# Substitutions in a nanobody against a peptidase M24 domain-containing protein

The target was a peptidase M24 domain-containing protein from an Atribacteria bacterium.

Target sequence: MVVTCAERYGLIVNLSRLVHFGEIAEELMDKLRAVAKVDASFITNTRPGKKVVDIFQEGIRTYGEVGYPGEWKLHHQGGATGYEARDYIATSKINEVVQPNQAFAWNPSIKGVKSEDTIIVNETENEIITDDPEWPKVEVEYNGEKISRPGILVEG

Starting nanobody, numbered sequentially along the chain: QVQLQESGGGLVQAGGSLRLSCTVSGRTSSTVRMGWFRQAAGKGREFVAAMEWSTDKTYHTDSVKGRFTISKDSAKNTMYLQMNSLKPEDTAVYYCAHSNLYTDDVGVERFNNWGQGTQVTVSS

Predicted structure:
């Protein structure tokens, strides 16, 4: 099940959450770790003054690093959000720079999984405003930092 | 959030056995990993055993391998620790631990919900 759009504080926010019935196959966990690392690269690099195109290209590079180099072509990767589900979507030609207090929702996907929250780009750090601390999480490492992203909730 | 309730502790002679139980209630669908930690008097909590809830993969610290077995009953949301060939140095408060995090680390900081603890005392 995927929830893709909601409103909070007068802002349109995007998130996705995965539910799996039964045991999780090793291949599915590998995909989850991979997509979570791509998401971590997007979120980590979304800082004031950064060119959105550079963030996008680092995400593409990370898809290759985790073993899924073509998957970025099958779905958009996200972008800025506001009073619309997306104010703009990141592409290889985007000409935008991340602004302080801007909202972003990245949504990298690999067949069967995706990772998506909405962040606010605060002055010194990003705040994940769609986080549920009790939701299952997957830990990944990006540039020496351990980062948690939404995992899979198992039913049945 | 989940609530954890341990049972099965007590006094036992060296060489004996105990089985600890930990029942999980509340938001149990958040469960990724369950574990047992123990704390001897004057020491920090140390890892004993853990298991991944959805794959049955288990982990044991070296000092208990072959003597302790972690297991579960998914239908009852209950985890067990079968402790055989108990030694006086196994004396400690045993804590049930719960995590919503998929990780390759079994450190204490990777568990975000804890039971109240149950005393295991092994006499010579």
């Amino acid at each position: 099940m995927v929830v893709t759009c909601a409103e909070r504080y007068g802002l349109i926010v995007n998130l996705s959450r995965l539910v799996h019935f039964g045991e999780i196959a090793e291949e599915l966990m590998d995909k989850l770790r991979a997509v979570a690392k791509v998401d971590a690269s997007f979120i980590t690099n979304t800082r004031p003054g950064k060119k959105v195109v550079d963030i996008f290209q680092e995400g593409i590079r990370t898809y290759g690093e985790v073993g899924y180099p073509g998957e970025w072509k099958l779905h958009h990767q996200g972008g800025a959000t506001g009073y619309e589900a997306r104010d703009y979507i990141a592409t290889s030609k985007i000409n935008e720079v991340v602004q302080p207090n801007q909202a972003f929702a990245w949504n990298p996907s690999i067949k069967g999984v995706k990772s998506e929250d909405t962040i606010i780009v605060n002055e010194t750090e990003n705040e994940i405003i769609t986080d549920d601390p009790e939701w299952p999480k997957v830990e990944v490492e990006y540039n020496g930092e351990k980062i948690s992203r939404p995992g899979i909730l198992v039913e049945g | 959030q989940v609530q954890l309730q341990e049972s099965g502790g007590g006094l036992v002679q060296a060489g004996g056995s105990l089985r600890l139980s930990c029942t999980v209630s509340g938001r149990t669908s958040s469960t990724v990993r369950m574990g047992w930690f123990r704390q001897a008097a004057g020491k920090g909590r140390e890892f004993v055993a853990a298991m991944e809830w959805s794959t049955d993969k288990t982990y044991h610290t070296d000092s208990v391998k072959g003597r302790f077995t972690i297991s579960k009953d998914s239908a009852k949301n209950t985890m067990y620790l079968q402790m055989n060939s108990l030694k006086p140095e196994d004396t400690a408060v045993y804590y049930c631990a719960h995590s919503n995090l998929y990780t390759d680390d079994v450190g204490v900081e990777r568990f975000n919900n804890w039971g109240q603890g149950t005393q295991v005392t092994v006499s010579s």

Every structure and outcome described here reflected a computed view of the interface, and none was measured in a laboratory.

## S54G

Mutant S54G preserved the predicted binding to the target. In CDR2 of the binder, S54 only grazed the target's E23, I24 and V154, and glycine kept the faint contacts with E23 and I24. The serine side chain therefore seemed to contribute little in this setting. The starting nanobody remained the parent sequence.

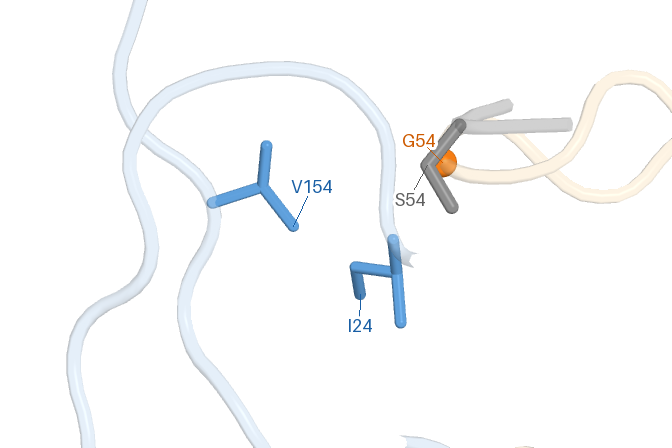
S54G is shown near target residues I24 and V154, with the old side chain in gray, the new residue in orange and the target's residues in blue. Each close-up shows one of several predicted models, with close polar atoms joined by dashes; only those that persist from model to model count as bonds in the text.

## S29F

For S29F, the computed verdict was an equivalent binder. Serine and phenylalanine at this CDR1 position both rested against the target's L153, while the mutant lost the salt bridge from binder R27 to target D132. An aromatic ring can suit a leucine neighbor, but it brought no net advantage here and was not retained.

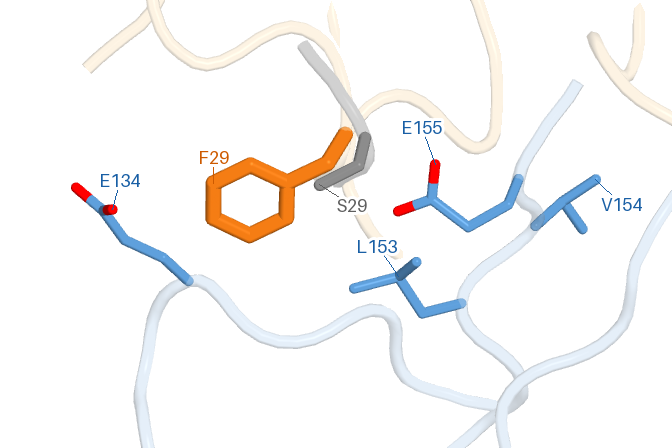
S29F is shown with target residues E134, L153, V154 and E155.

## T103H

The T103H mutant underperformed the parent sequence in predicted binding. T103, in CDR3, had both hydrogen-bonded to the target's E139 and lain against it, whereas histidine found no lasting contact. The neighboring binder residue Y102 also lost its backbone hydrogen bond with E139, although binder T55 gained contact with target E23. The ring probably fitted this site less well than the compact threonine, which was kept.

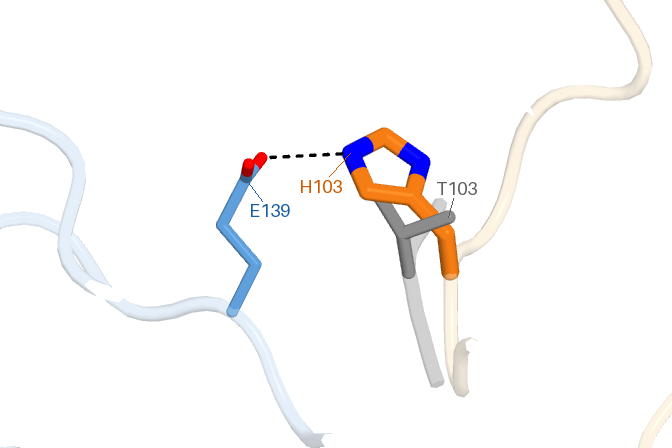
T103H is shown beside target residue E139.

## V32N

With V32N on the binder, predicted binding was sharply down from the parent sequence. V32, in CDR1, had sat against the target's P136, pairing a small hydrocarbon side chain with the nonpolar proline ring. The mutant could not be placed reliably on the target, so its contacts were unknown. A polar amide was plausibly a poor partner for that ring, and valine stayed.

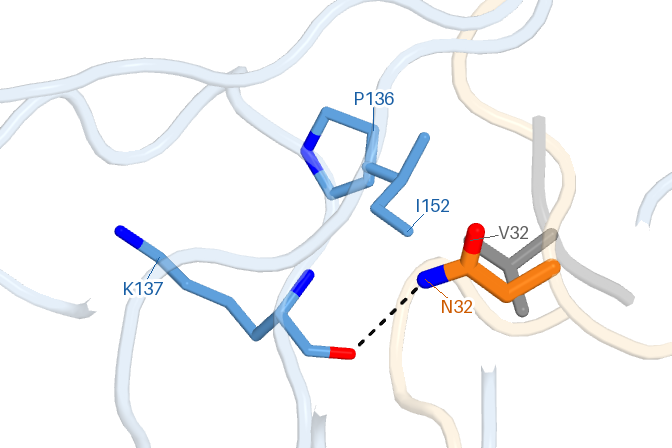
V32N is shown with target residues P136, K137 and I152.

## N100H

The N100H mutant was predicted to engage the target less strongly than the parent sequence did. In CDR3, N100 had hydrogen-bonded to the backbone of target P133 and W135. Histidine lost those bonds, although it kept the main-chain hydrogen bond with target K137 and leaned against that residue. Binder L101 also lost its packing against target V138. The asparagine amide apparently had a reach and geometry that the ring could not reproduce, and it was retained.

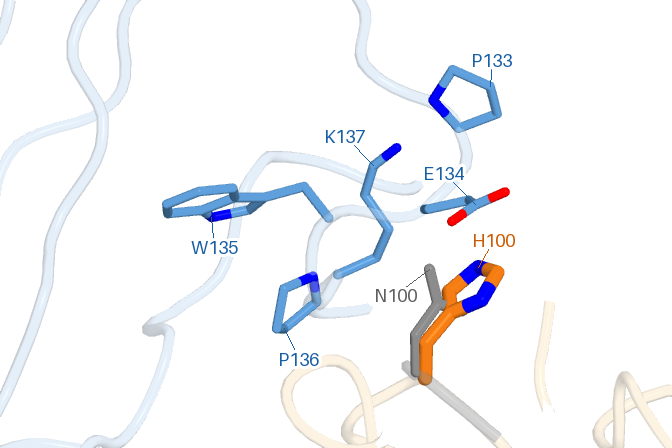
N100H is shown along the target segment from P133 to K137.

## V32F

Mutant V32F greatly diminished the predicted binding. No dependable bound arrangement emerged to show what had replaced valine's contact with target P136. Since phenylalanine is nonpolar, hydrophobicity alone was evidently insufficient. Taken with V32N, the result suggested that the position needed both modest size and nonpolar character, and the parent sequence was unchanged.

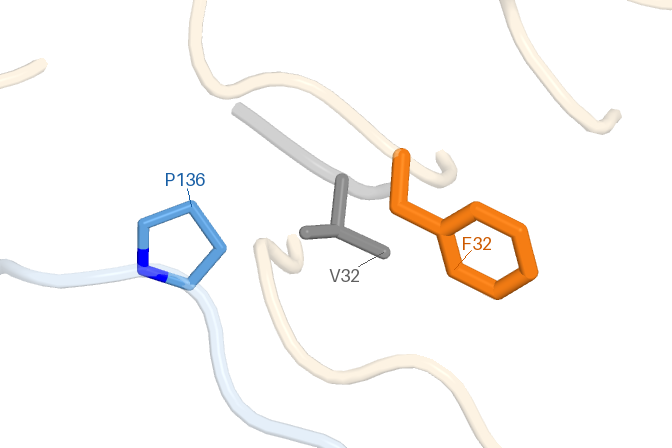
V32F is shown beside target residue P136.

## N100I

The computed verdict on N100I was an impaired binder. Isoleucine kept the main-chain bond with target K137 and lay against E134, but its side chain could not hydrogen-bond to P133 or W135.

Elsewhere, binder S30 gained a hydrogen bond to the E134 backbone and contact with target P136. Binder S29 lost its packing against target L153, and binder D105 came near the similarly charged target E139. As with histidine, the missing amide bonds were the likeliest cause, and the substitution was dropped.

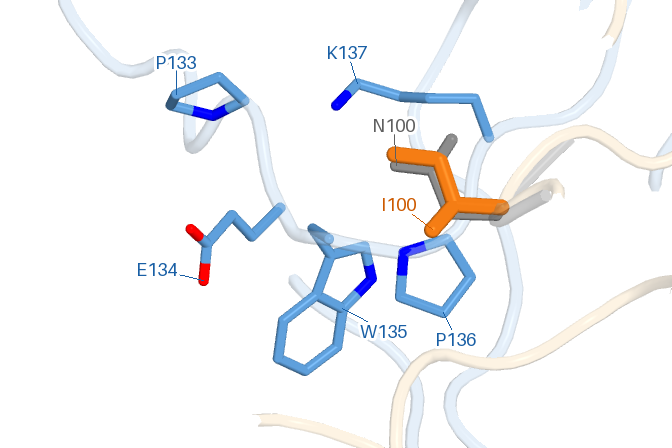
N100I is shown with target residues P133, E134, W135, P136 and K137.

## Y102H

In modelled binding, the Y102H mutant paralleled the parent sequence. Like the CDR3 tyrosine, histidine nestled against target M29 and V138 and formed main-chain hydrogen bonds with K137 and E139. Only the hydrogen bond to the backbone of target I152 disappeared. That bond appeared dispensable when a ring and the backbone pairing remained. With no gain, tyrosine was kept.

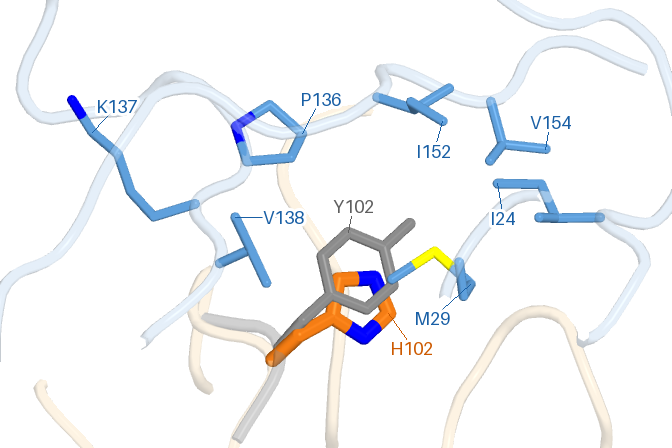
Y102H is shown among target residues including M29, K137, V138 and I152.

## L101G

L101G on the binder sent predicted binding far below that of the parent sequence. L101, in CDR3, had lain across K137, V138 and E139 of a target strand, and the mutant had no trustworthy placement. Glycine removed that packing surface and may also have loosened the loop between N100 and Y102, both of which bonded to the target backbone. Leucine was retained.

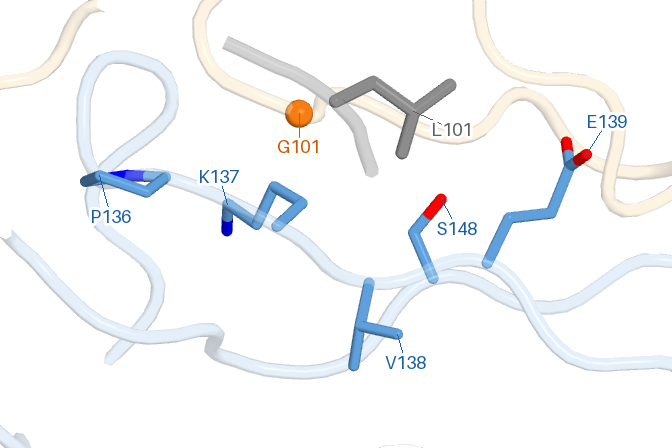
L101G is laid onto the earlier design's pose, with target residues P136, K137, V138, E139 and S148.

## L101Y

The L101Y mutant was computed to engage the target about as strongly as the parent sequence did. Tyrosine kept only the packing against target K137. Target E139 lost its backbone bond with binder Y102, along with its hydrogen bond and packing with binder T103.

In exchange, Y102 gained contact with target I24 and P136, and binder T55 with target E23. These gains may have offset the losses, so the bonds to E139 did not seem indispensable in themselves. The substitution was not carried forward.

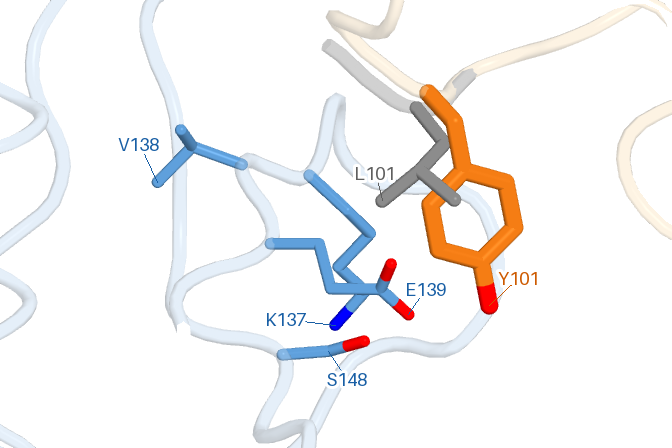
L101Y is shown with target residues K137, V138, E139 and S148.

## D105N

Mutant D105N left the expected binding essentially intact. D105, in CDR3, had only brushed the target's K146, and asparagine made no persistent contact. Removing a negative charge near a lysine can be costly, but this marginal pairing apparently supplied little. The parent sequence kept its aspartate.

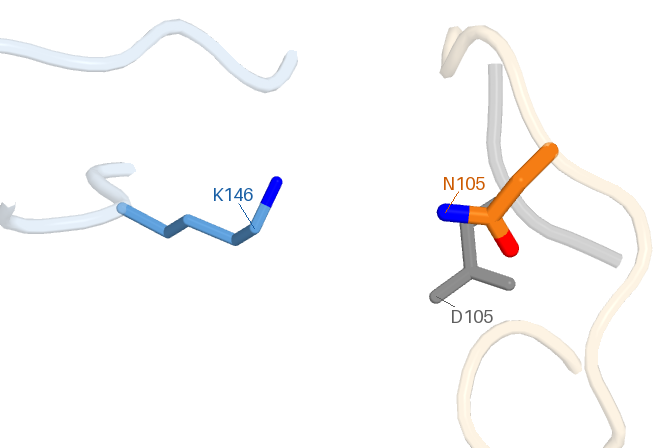
D105N is shown near target residue K146.

## T103R

For T103R, the predicted verdict was a severely impaired binder. Arginine still lay against target E139 and replaced threonine's hydrogen bond with a salt bridge, but it also brought positive charge close to target K146. Binder Y102 lost its packing against target V138 and its backbone bond with E139, and binder R27 lost its salt bridge with target E134.

As with histidine, a larger side chain seemed to unsettle the neighboring contacts, here perhaps aggravated by repulsion. Threonine stayed.

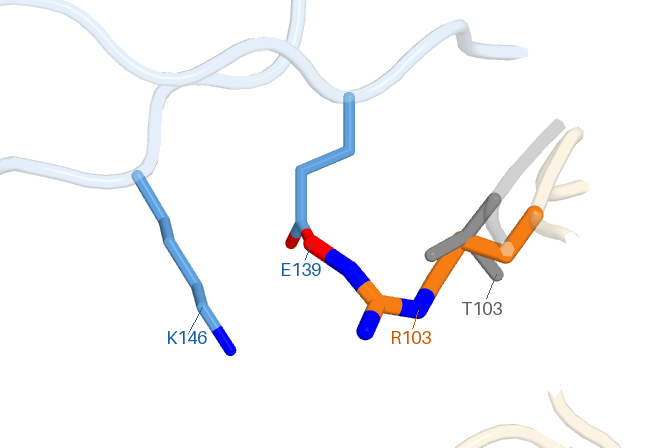
T103R is shown with target residues E139 and K146.

## M34L

The M34L mutant outperformed the parent sequence in predicted binding. Neither methionine nor leucine at this CDR1 position made a sustained contact with the target. Elsewhere, binder S54 gained a main-chain hydrogen bond with target I24, binder K57 approached the like-charged target R33, and binder Y102 lost its bond to the backbone of target I152.

The benefit was presumably indirect, perhaps a change in internal packing that repositioned CDR2, although the contacts did not establish a mechanism. The M34L mutant became the parent sequence.

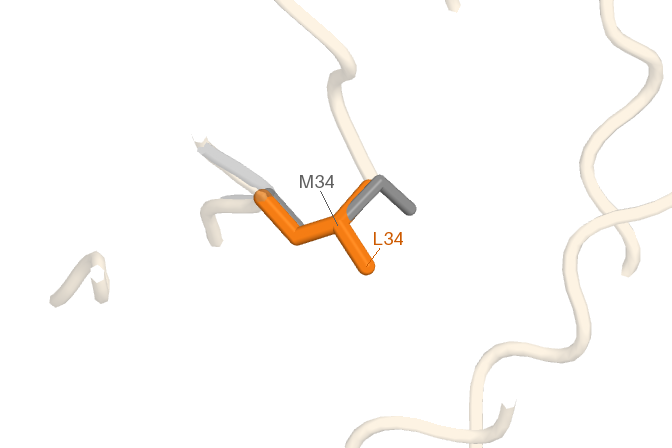
M34L is shown with no target residue close enough to be drawn.

## S30I

With S30I on the binder, computed binding was up relative to the new parent sequence. S30, in CDR1, had lightly touched target E134 and P136, and isoleucine extended that light contact to L153. Binder N100 gained a hydrogen bond to the E134 backbone, while binder R27 ceased to pack against E134.

A larger nonpolar side chain may have suited the proline and leucine nearby, or helped to seat N100. The substitution was carried forward, making M34L+S30I the parent sequence.

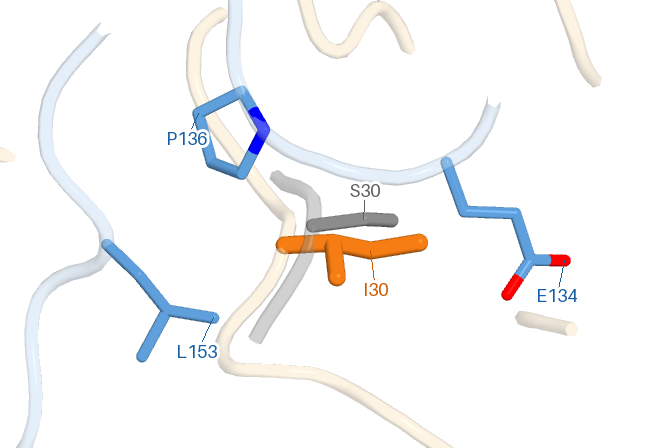
S30I is shown with target residues E134, P136 and L153.

## I30L

The I30L mutant was predicted to hold the target about as strongly as the parent sequence did. Leucine exchanged isoleucine's glancing contacts with target E134, P136 and L153 for closer packing against E134. The position seemed to accept either branching pattern in a nonpolar side chain of this size, and isoleucine was kept.

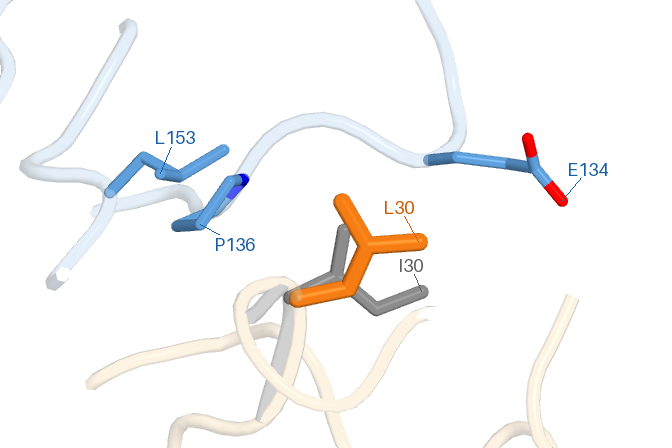
I30L is shown beside target residues E134, P136 and L153.

## T55W

Mutant T55W diminished the modelled binding. T55, in CDR2, had skimmed target E23, I24 and M29, whereas tryptophan settled against M29. Binder Y102 gained packing against target I24 and G151 and recovered its bond to the I152 backbone, and binder K57 no longer lay close to target R33. These changes looked favorable and did not explain the decline. The substitution was rejected.

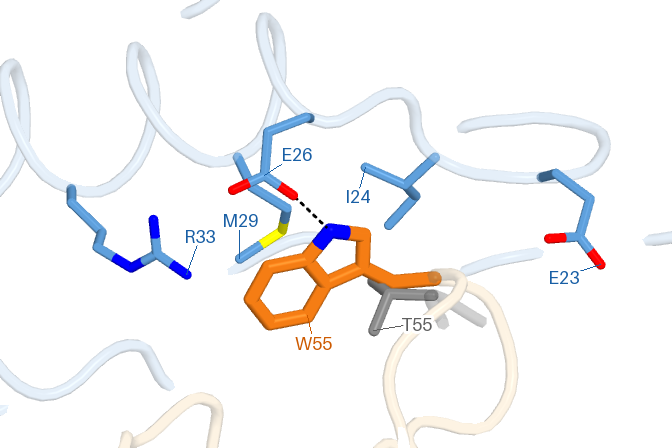
T55W is shown with target residues E23, I24, E26, M29 and R33.

## N100I in the M34L+S30I background

The computed verdict on N100I in this background was again an impaired binder. Asparagine had been bonding to the backbone of target P133, E134 and W135. Isoleucine offered only packing against E134 and the retained main-chain bond with K137, and binder Q1 lost its backbone hydrogen bond to E134. The repeated decline supported a specific role for the amide, and N100 was kept.

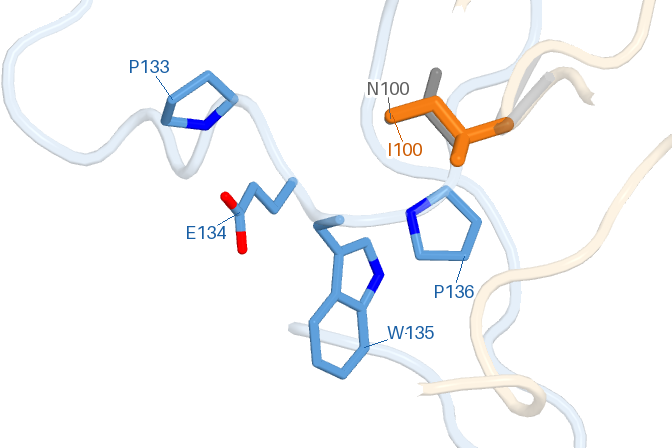
N100I is shown with target residues P133, E134, W135 and P136.

## The resulting design

The best design was M34L+S30I, which was predicted to bind far better than the starting nanobody and had a confidently modelled interface.

Final sequence: QVQLQESGGGLVQAGGSLRLSCTVSGRTSITVRLGWFRQAAGKGREFVAAMEWSTDKTYHTDSVKGRFTISKDSAKNTMYLQMNSLKPEDTAVYYCAHSNLYTDDVGVERFNNWGQGTQVTVSS

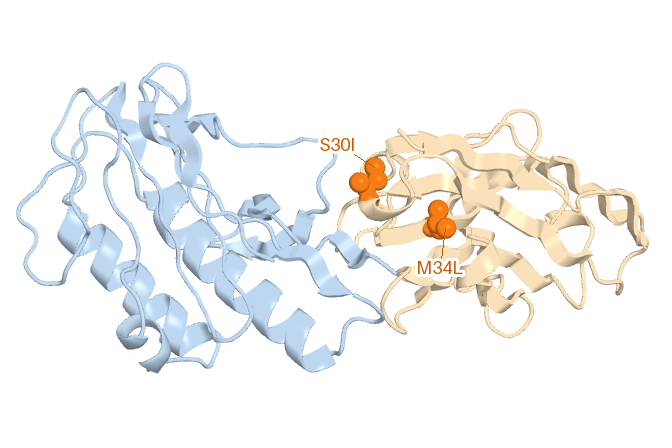
The whole final complex is shown with the target in pale blue, the binder in pale orange and the substituted side chains, I30 and L34, as orange spheres.

## What the predictions favored

The predictions favored a CDR3 that followed the target backbone from P133 to E139. On the binder, this called for asparagine at 100 to supply hydrogen bonds, a substantial side chain such as leucine or tyrosine at 101, a tyrosine or histidine ring at 102, and a compact threonine at 103. In CDR1, they favored valine at 32 against target P136, isoleucine or leucine at 30, and leucine at 34, which apparently acted indirectly.

In the final model, binder R27, K72, D105 and R110 formed salt bridges with target E134, E23, K146 and E139, respectively, although their individual worth was not established.

The substitutions to avoid most were asparagine or phenylalanine at binder position 32, glycine at 101 and arginine at 103. Histidine or isoleucine at 100, histidine at 103 and tryptophan at 55 were also disfavored. Overall, the predictions favored preserving the close fit of the central contacts while making modest nonpolar substitutions around them.